Editing a minibinder against quinol monooxygenase YgiN

The target was the bacterial quinol monooxygenase YgiN: MSGTAAHHAYVWEFEVEPESVAAFLRYYGPDGEWARLFRQAQGYLETLLLRDEANPVRYLTIDRWRSRADLEAFMADHRAEYEAMDLACESFTRREASLGSFRECAASG

The starting design was a 72-residue minibinder: SYDEELDELADEFEEKLKEENPRAFRRVFGDMFMVVYEARKNPEKKSVEEVREIFEEMVREAKERAKKEAKQ

Co-folded model of the target and the binder:
Amino acid sequence: MSGTAAHHAYVWEFEVEPESVAAFLRYYGPDGEWARLFRQAQGYLETLLLRDEANPVRYLTIDRWRSRADLEAFMADHRAEYEAMDLACESFTRREASLGSFRECAASG
Amino acid sequence: SYDEELDELADEFEEKLKEENPRAFRRVFGDMFMVVYEARKNPEKKSVEEVREIFEEMVREAKERAKKEAKQ
Repeated sequence: MSGTAAHHAYVWEFEVEPESVAAFLRYYGPDGEWARLFRQAQGYLETLLLRDEANPVRYLTIDRWRSRADLEAFMADHRAEYEAMDLACESFTRREASLGSFRECAASG
Repeated sequence: SYDEELDELADEFEEKLKEENPRAFRRVFGDMFMVVYEARKNPEKKSVEEVREIFEEMVREAKERAKKEAKQ
């Protein structure tokens, strides 16, 4: 019964300050500072960074985890580092919004 | 199940706080995950309703923190 659980994704939406785009990309890209932090957790899979083609200051991150519990364990183990990085990034964006938790669907449809 | 109820509780609080006070939500985002982690690990220690009480206190504190930051 402990076979592969459906992967978990957490999605954020950002409106990025134009003058901060380079810094934003350095932190939020798939090889950025956030991804580097998340990689310390065994259940982390990857981060996708997407830019809205219709609104080029709008971005999404999709953080993929083996399971919801693995994201929770990361947060319990790295809460202080997470908070520090969140504070360091606060000025890059005009707005941040959580789009929430998602379970990745099987491709058998 | 207890795990499903915890998920539903966390989702309920995220949706409510995101609507009411997005900045306060940002401040508690990580803490909410941490609280759920501890609750899953020790399911006999706290009922879902007791976890709800913890979330309510976290939200009160996050709203106060957000007010202070807005005055700066």

All structures and outcomes here came from computed models of the complex, and none was measured.

When Lys71→Glu was introduced into the starting design, predicted binding to the target held steady. Position 71 lay at the end of the binder's third helix, where neither lysine nor glutamate made a lasting contact with YgiN, so the reversed charge presumably had nothing to act on. The edit was not kept.

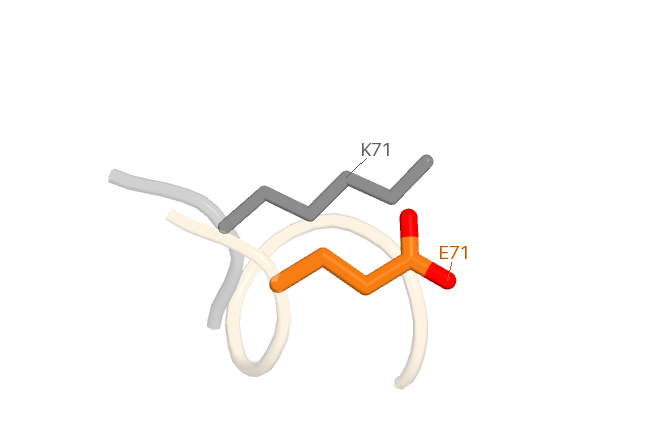
Lys71→Glu, with the old side chain gray and the new one orange; target residues, blue in the close-ups, are too distant to appear here. Each close-up shows one of several predicted models, with close polar atoms joined by dashes; the description keeps to bonds found in a majority of the models.

If the binder took on Arg23→Ser/Asp31→Asn/Val36→Ser/Arg40→Phe, its modelled engagement with the target was severely impaired, and it could no longer be placed reliably. All four positions lay in the second helix. Asp31 had formed a salt bridge with the target's Arg79, Arg40 had formed another with the target's Glu72, and Val36 had rested against that same glutamate, while Arg23 only grazed the target's Glu90. Removing complementary charges was a plausible cause, although no single edit could be blamed. All four were dropped.

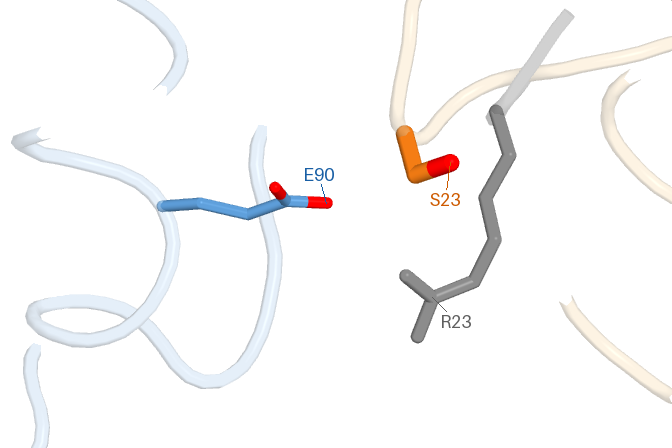
Arg23→Ser beside the target's Glu90, with the candidate laid onto the earlier design's pose.

Under Arg40→Lys/Glu44→Lys/Glu56→Lys, predicted affinity went up, and this candidate became the best design so far. Lys40 kept the packing and salt bridge with the target's Glu72 and, in this model, avoided the arginine's close approach to the target's like-charged Arg68. The binder's Arg23 also gained a salt bridge to the target's Glu90. Positions 44, in a loop, and 56, in the third helix, stayed off the interface, but they made the binder more positive, so the credit belonged to the set.

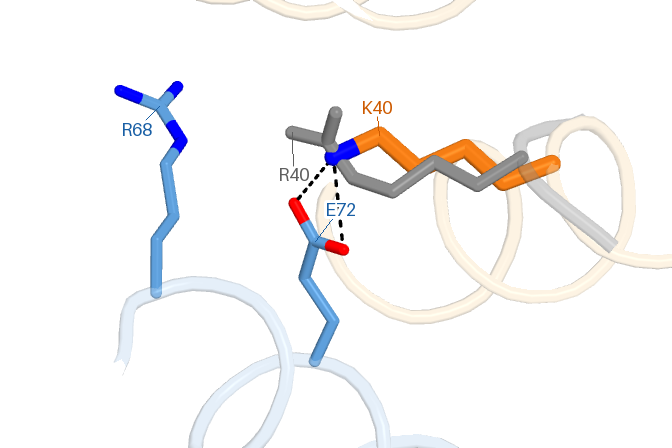
Arg40→Lys with the target's Arg68 and Glu72.

When Met34→Gln was introduced into the best design so far, computed binding declined. The methionine, in the second helix, had lain against the target's Ala76 and Arg79. Glutamine still touched Ala76 but exchanged the packing on Arg79 for a hydrogen bond, and the binder's Glu14 lost contacts with the target's Tyr10 and Ser98. An alanine methyl and an arginine's aliphatic stem make a fairly greasy surface, which probably suited a nonpolar partner better. Methionine stayed.

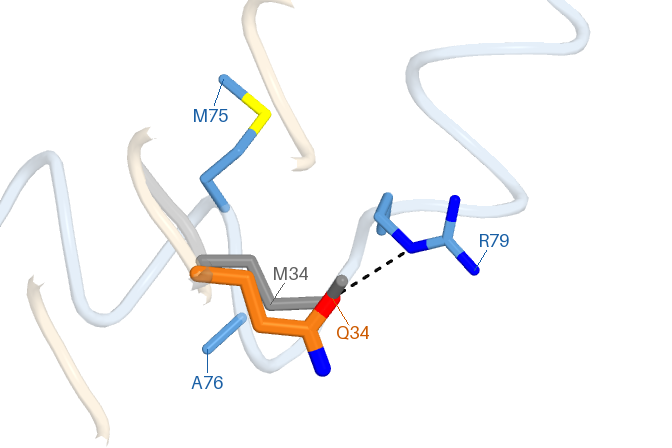
Met34→Gln with the target's Met75, Ala76 and Arg79.

Once the binder took on Glu69→Ile, its predicted engagement was essentially preserved. The edit took a third-helix carboxylate away from the target's like-charged Glu90, and the isoleucine found no partner. Meanwhile the binder's Arg23 left Glu90 for the target's Glu96 and the backbone of its Thr93. These changes brought no evident net benefit, and the edit was dropped.

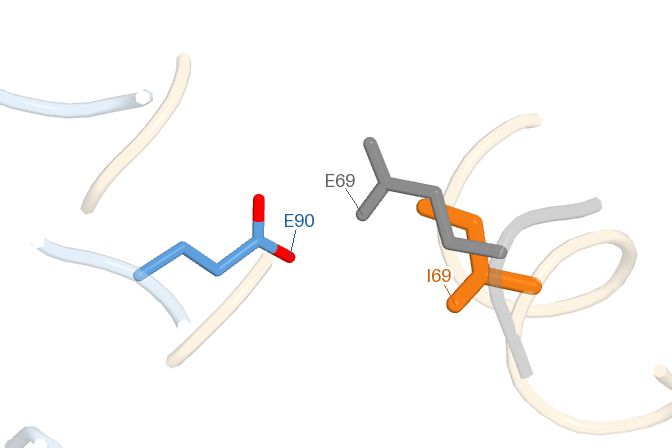
Glu69→Ile with the target's Glu90.

Under Gly30→Met, expected affinity went down. The glycine, in the second helix, had only brushed the target's Met75 and Arg79, whereas methionine reached its Tyr82 and Glu83. The binder's Arg26 gained packing against the target's Glu96 but lost its hydrogen bond to Tyr82, and the salt bridge from binder Arg23 to target Glu90 disappeared. The added bulk seemed to disturb more than it contributed, and glycine was retained.

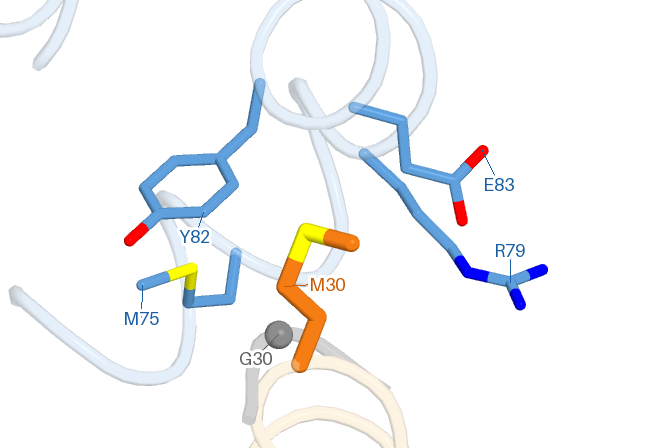
Gly30→Met among the target's Met75, Arg79, Tyr82 and Glu83.

When Lys18→Leu/Arg27→Glu/Gly30→Ala/Val36→Ile was introduced, predicted binding fell sharply, leaving no dependable model of the complex. Lys18, in the first helix, had rested on the target's Ser98, and Arg27, in the second, had paired with the target's Glu90. A glutamate at 27 could have turned that attraction into repulsion, while the edits at 30 and 36 added bulk near the target's Met75 and Glu72. Their effects could not be separated, and none was kept.

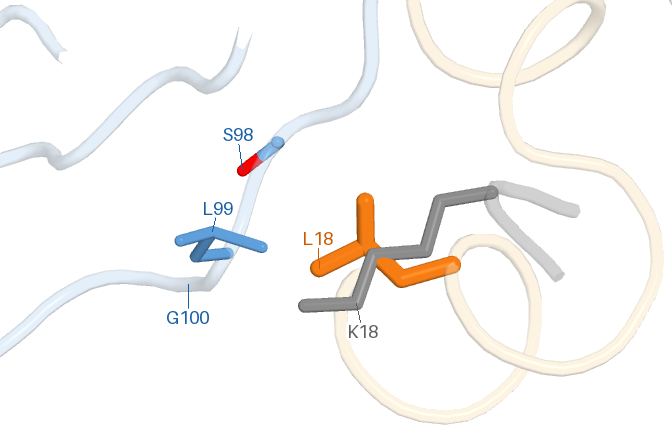
Lys18→Leu with the target's Ser98, Leu99 and Gly100.

With Met34→Ile in place, the binder's modelled engagement was enhanced, and the edit was carried forward. Isoleucine held on to the target's Ala76 and Arg79 and also reached its Met75. The gain came even though the binder's Phe29 lost contact with Met75 and its Arg26 lost the hydrogen bond to the target's Tyr82. Set beside the glutamine result, this suggested that a compact, branched hydrophobe fitted this stretch of target helix well.

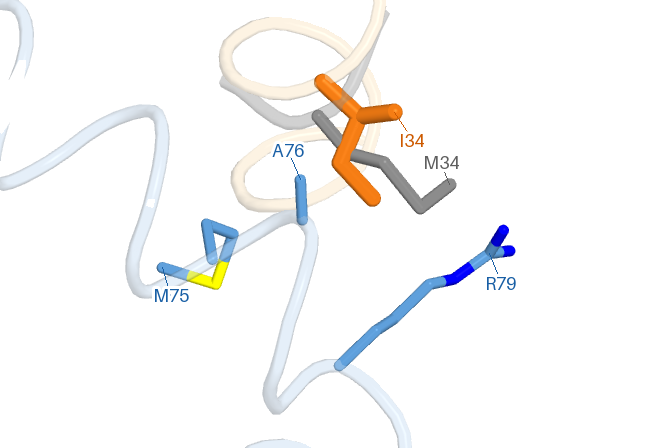
Met34→Ile with the target's Met75, Ala76 and Arg79.

Under Glu4→Ala/Ala10→Ile/Lys18→Leu, computed affinity dropped steeply, and the binder's position became uncertain. These were all first-helix residues. Glu4 had no stable partner, Ala10 lay just within reach of the target's Arg68, and Lys18 both touched the target's Ser98 and hydrogen-bonded to its backbone. Crowding at position 10 and loss of the lysine were both possible explanations, and the candidate was discarded.

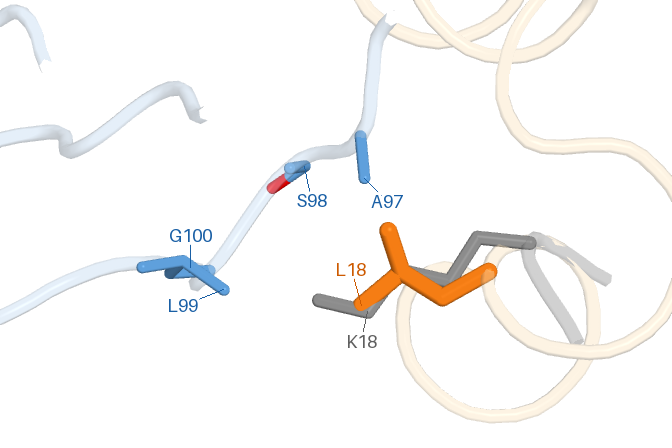
Lys18→Leu beside the target's Ala97, Ser98, Leu99 and Gly100.

When Lys40→His was introduced, predicted binding declined heavily, and no trustworthy placement of the binder emerged. The lysine had leaned on the target's Glu72 and formed a salt bridge with it. Histidine is shorter and mostly uncharged at neutral pH, so it probably could not supply the ion pair that both arginine and lysine had made. Lysine stayed.

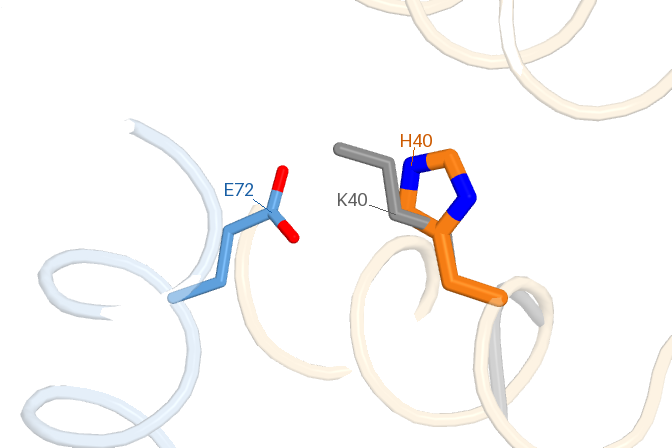
Lys40→His with the target's Glu72.

If the binder took on Glu4→Ala alone, its expected engagement was about the same. Neither side chain met the target consistently from this spot near the binder's N-terminus. The edit was not adopted, but it pointed to positions 10 and 18 as the likelier sources of the loss in the earlier first-helix trio.

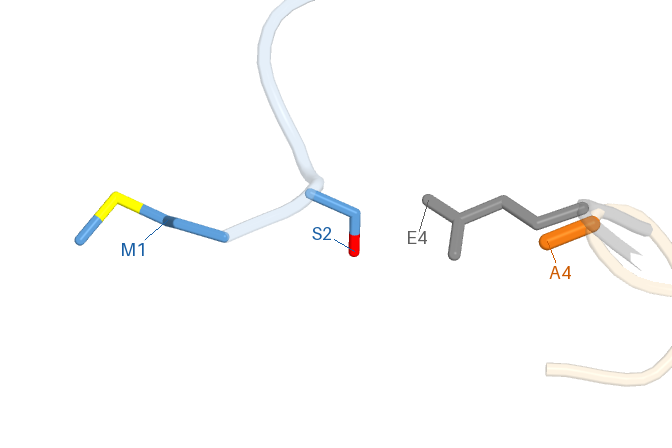
Glu4→Ala with the target's Met1 and Ser2.

Under Asp31→Glu/Phe33→Ala/Val36→His, modelled affinity went far down. Phe33, in the second helix, had spanned the target's Tyr10, Leu71, Glu72 and Met75, and alanine reached only the last two. Glu31 kept the salt bridge to the target's Arg79 but approached its like-charged Glu83, while His36 added a hydrogen bond to Glu72. The whole binder shifted, picking up some contacts but losing the bond from its Lys18 to the target's Ser98 backbone. Lost packing and added repulsion may both have contributed, and the set was rejected.

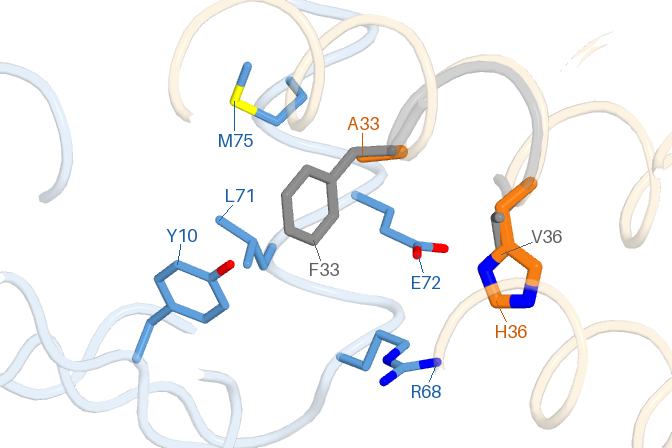
Phe33→Ala/Val36→His with the target's Tyr10, Arg68, Leu71, Glu72 and Met75.

When Phe25→Asp was introduced, predicted binding weakened greatly. This second-helix ring had covered Trp12 and Ser98 on the target's strands. Aspartate gave up both contacts and sat close to the target's Asp86, which also lost its salt bridge with the binder's Arg26. The binder's Phe29 moved off the target's Tyr10 and Tyr82 and onto Ser98. Trading aromatic packing for an acid beside another acid was the likely cost, and phenylalanine was retained.

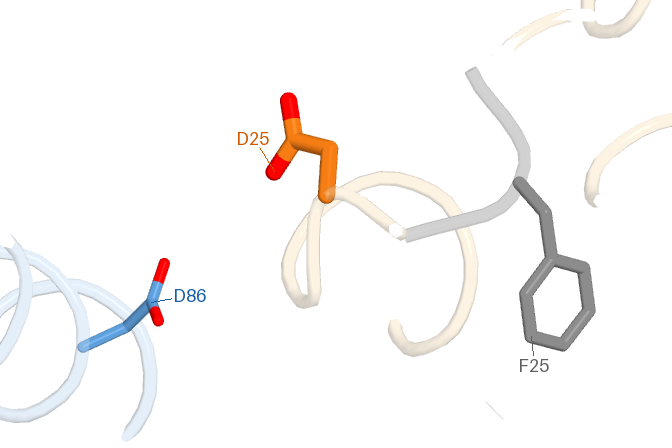
Phe25→Asp beside the target's Asp86, with the old binder laid onto the new pose.

Once the binder took on Lys18→Leu by itself, its computed engagement was badly impaired. Leucine still touched the target's Ser98, but its side chain had no donor for the backbone hydrogen bond. A nonpolar group may have been a poor match for that polar piece of strand, though one bond was a small change for so large a loss. The edit was discarded, and it could have accounted for much of the decline in both earlier candidates containing it.

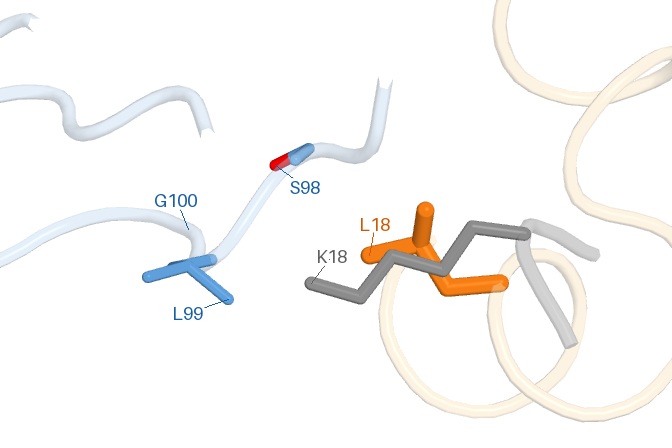
Lys18→Leu with the target's Ser98, Leu99 and Gly100.

Under Phe29→Gln, predicted affinity rose, and the candidate became the best design so far. The phenylalanine, in the second helix, had sat among the target's Tyr10, Trp12 and Tyr82, and glutamine replaced that packing with a hydrogen bond to Tyr10. The binder's Arg26 settled against the target's Asp86 and its Arg27 gained a backbone hydrogen bond with the target's Arg79, while its Phe33 lost touch with Tyr10 and Glu72. A slimmer polar side chain perhaps satisfied the tyrosine while letting the nearby arginines seat better.

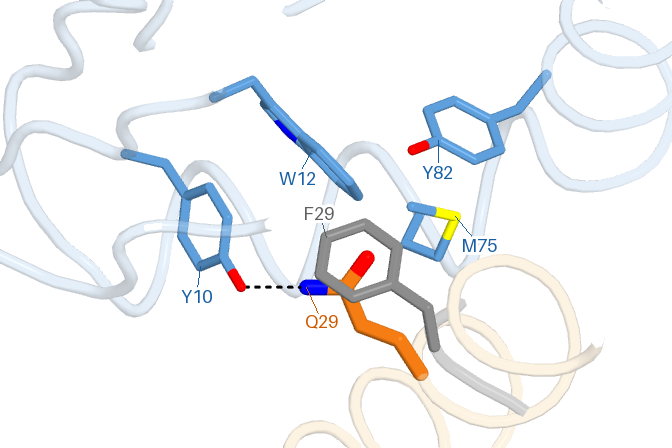
Phe29→Gln among the target's Tyr10, Trp12, Met75 and Tyr82.

When Phe33→Leu was introduced, modelled binding improved, and the edit was kept. By then the ring touched only the target's Leu71 and Met75, and leucine retained just Met75, so the contacts did not explain the gain. A medium-sized hydrophobe may simply have fitted the space more comfortably.

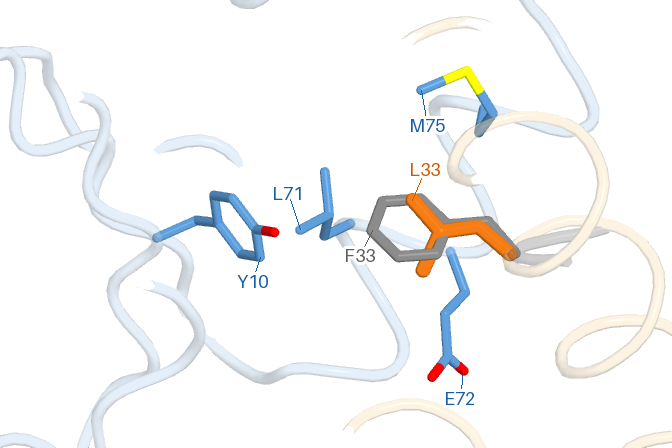
Phe33→Leu with the target's Tyr10, Leu71, Glu72 and Met75.

If the binder took on Gly30→Asn, its expected engagement was much weaker. Asparagine pressed against the target's Met75 and Tyr82, but the binder's Arg26 and Arg27 lost their hydrogen bonds to the target's Tyr82 and Arg79. The binder's Asp31 also came near the target's like-charged Glu83, and its Lys40 no longer rested on Glu72. As with methionine, filling this space seemed to unsettle the neighbours, and glycine stayed.

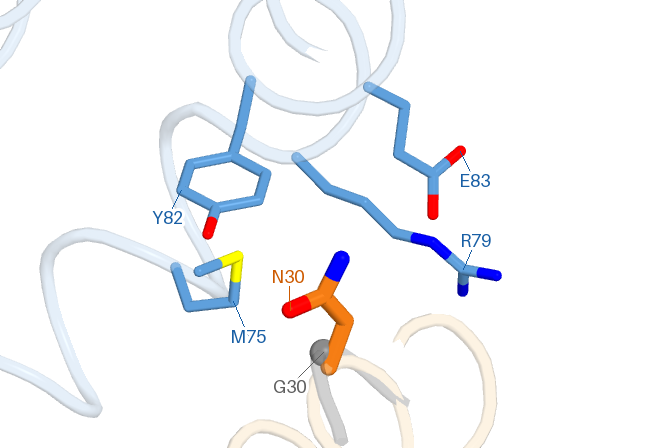
Gly30→Asn among the target's Met75, Arg79, Tyr82 and Glu83.

Under Glu19→Pro/Glu20→Phe/Val28→Ile/Arg60→Glu, computed affinity went up, and all four edits were carried forward. Positions 19 and 20 lay in the loop between the first two helices, 28 in the second helix and 60 in the third, and none held a target contact before or after. Nearby, the binder's Pro22 came to rest on the target's Glu96 and its Arg23 paired with Glu90, while its Lys18 let go of Ser98 and its Arg26 lost the hydrogen bond to Tyr82. The benefit was presumably indirect, perhaps through the binder's own shape, and could not be assigned to one edit.

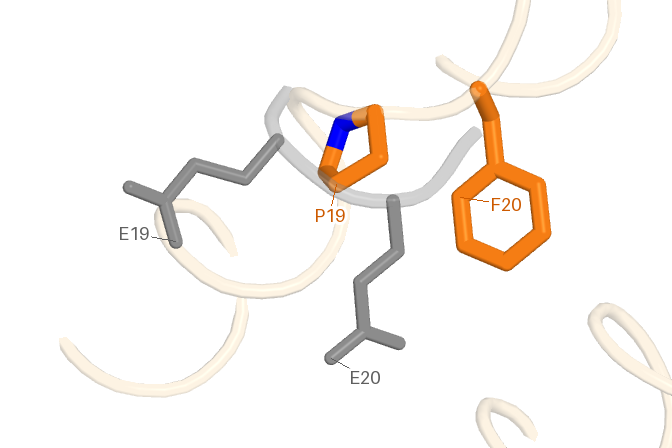
Glu19→Pro/Glu20→Phe, with no target residue near enough to be drawn.

When Glu14→Ala/Arg23→Gln/Gln29→Met/Gly30→Ala was introduced, predicted binding declined. Glu14, in the first helix, and Gln29 had each hydrogen-bonded to the target's Tyr10, and neither replacement kept a lasting contact. Gln23 still touched the target's Glu90 but lost the salt bridge and the packing on Leu87, while Ala30 met the target's Met75 and Tyr82. New hydrogen bonds from the binder's Lys18 and Asn21 to the target backbone apparently did not compensate. No single edit could be blamed, and none was kept.

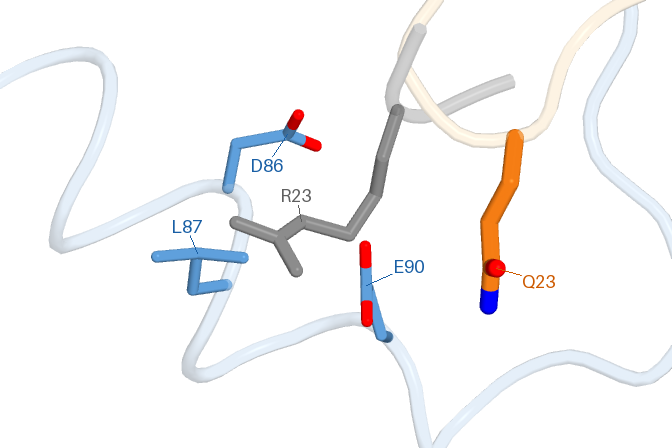
Arg23→Gln with the target's Asp86, Leu87 and Glu90.

The best design overall carried Glu19→Pro/Glu20→Phe/Val28→Ile/Phe29→Gln/Phe33→Leu/Met34→Ile/Arg40→Lys/Glu44→Lys/Glu56→Lys/Arg60→Glu. It was predicted to bind far better than the starting design, with a confidently modelled interface.

Its sequence was: SYDEELDELADEFEEKLKPFNPRAFRRIQGDMLIVVYEAKKNPKKKSVEEVREIFKEMVEEAKERAKKEAKQ

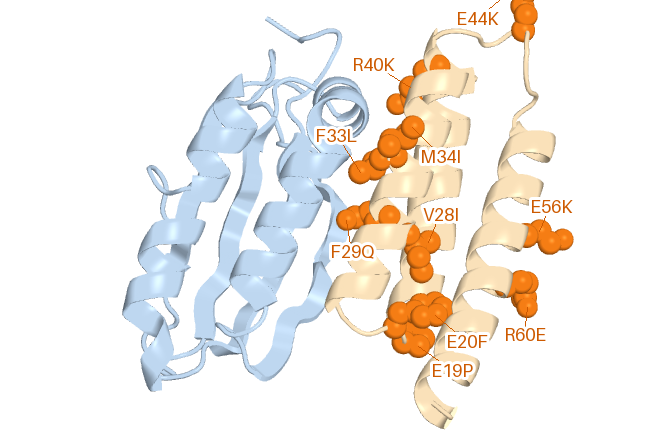
The final complex, with the target pale blue, the binder pale orange and the side chains that differ from the start as orange spheres.

Taken together, the predictions favored an interface carried by the binder's second helix, with a nonpolar core. They favored an aromatic ring at 25 against the target's Trp12 and Ser98, leucine at 33 against its Met75, and isoleucine at 34 across its Met75, Ala76 and Arg79, with the binder's Val36 and Tyr37 covering the surface around the target's Glu72. At 29, a glutamine bonded to the target's Tyr10 did better than phenylalanine, and at 30 glycine did best.

Around that core, the models favored complementary charges: the binder's Arg23 and Arg26 facing the target's Glu90, Asp86 and Glu96, its Asp31 facing Arg79, and its Lys40 facing Glu72. From the first helix, Asp7 and Asp11, which were never edited, paired with the target's Arg68, and Glu14 bonded to its Tyr10. The predictions argued against an acid at 25, bulk at 30, glutamine at 34 and histidine at 40. They also disfavored leucine at 18, although the lysine there no longer held a target contact in the final model.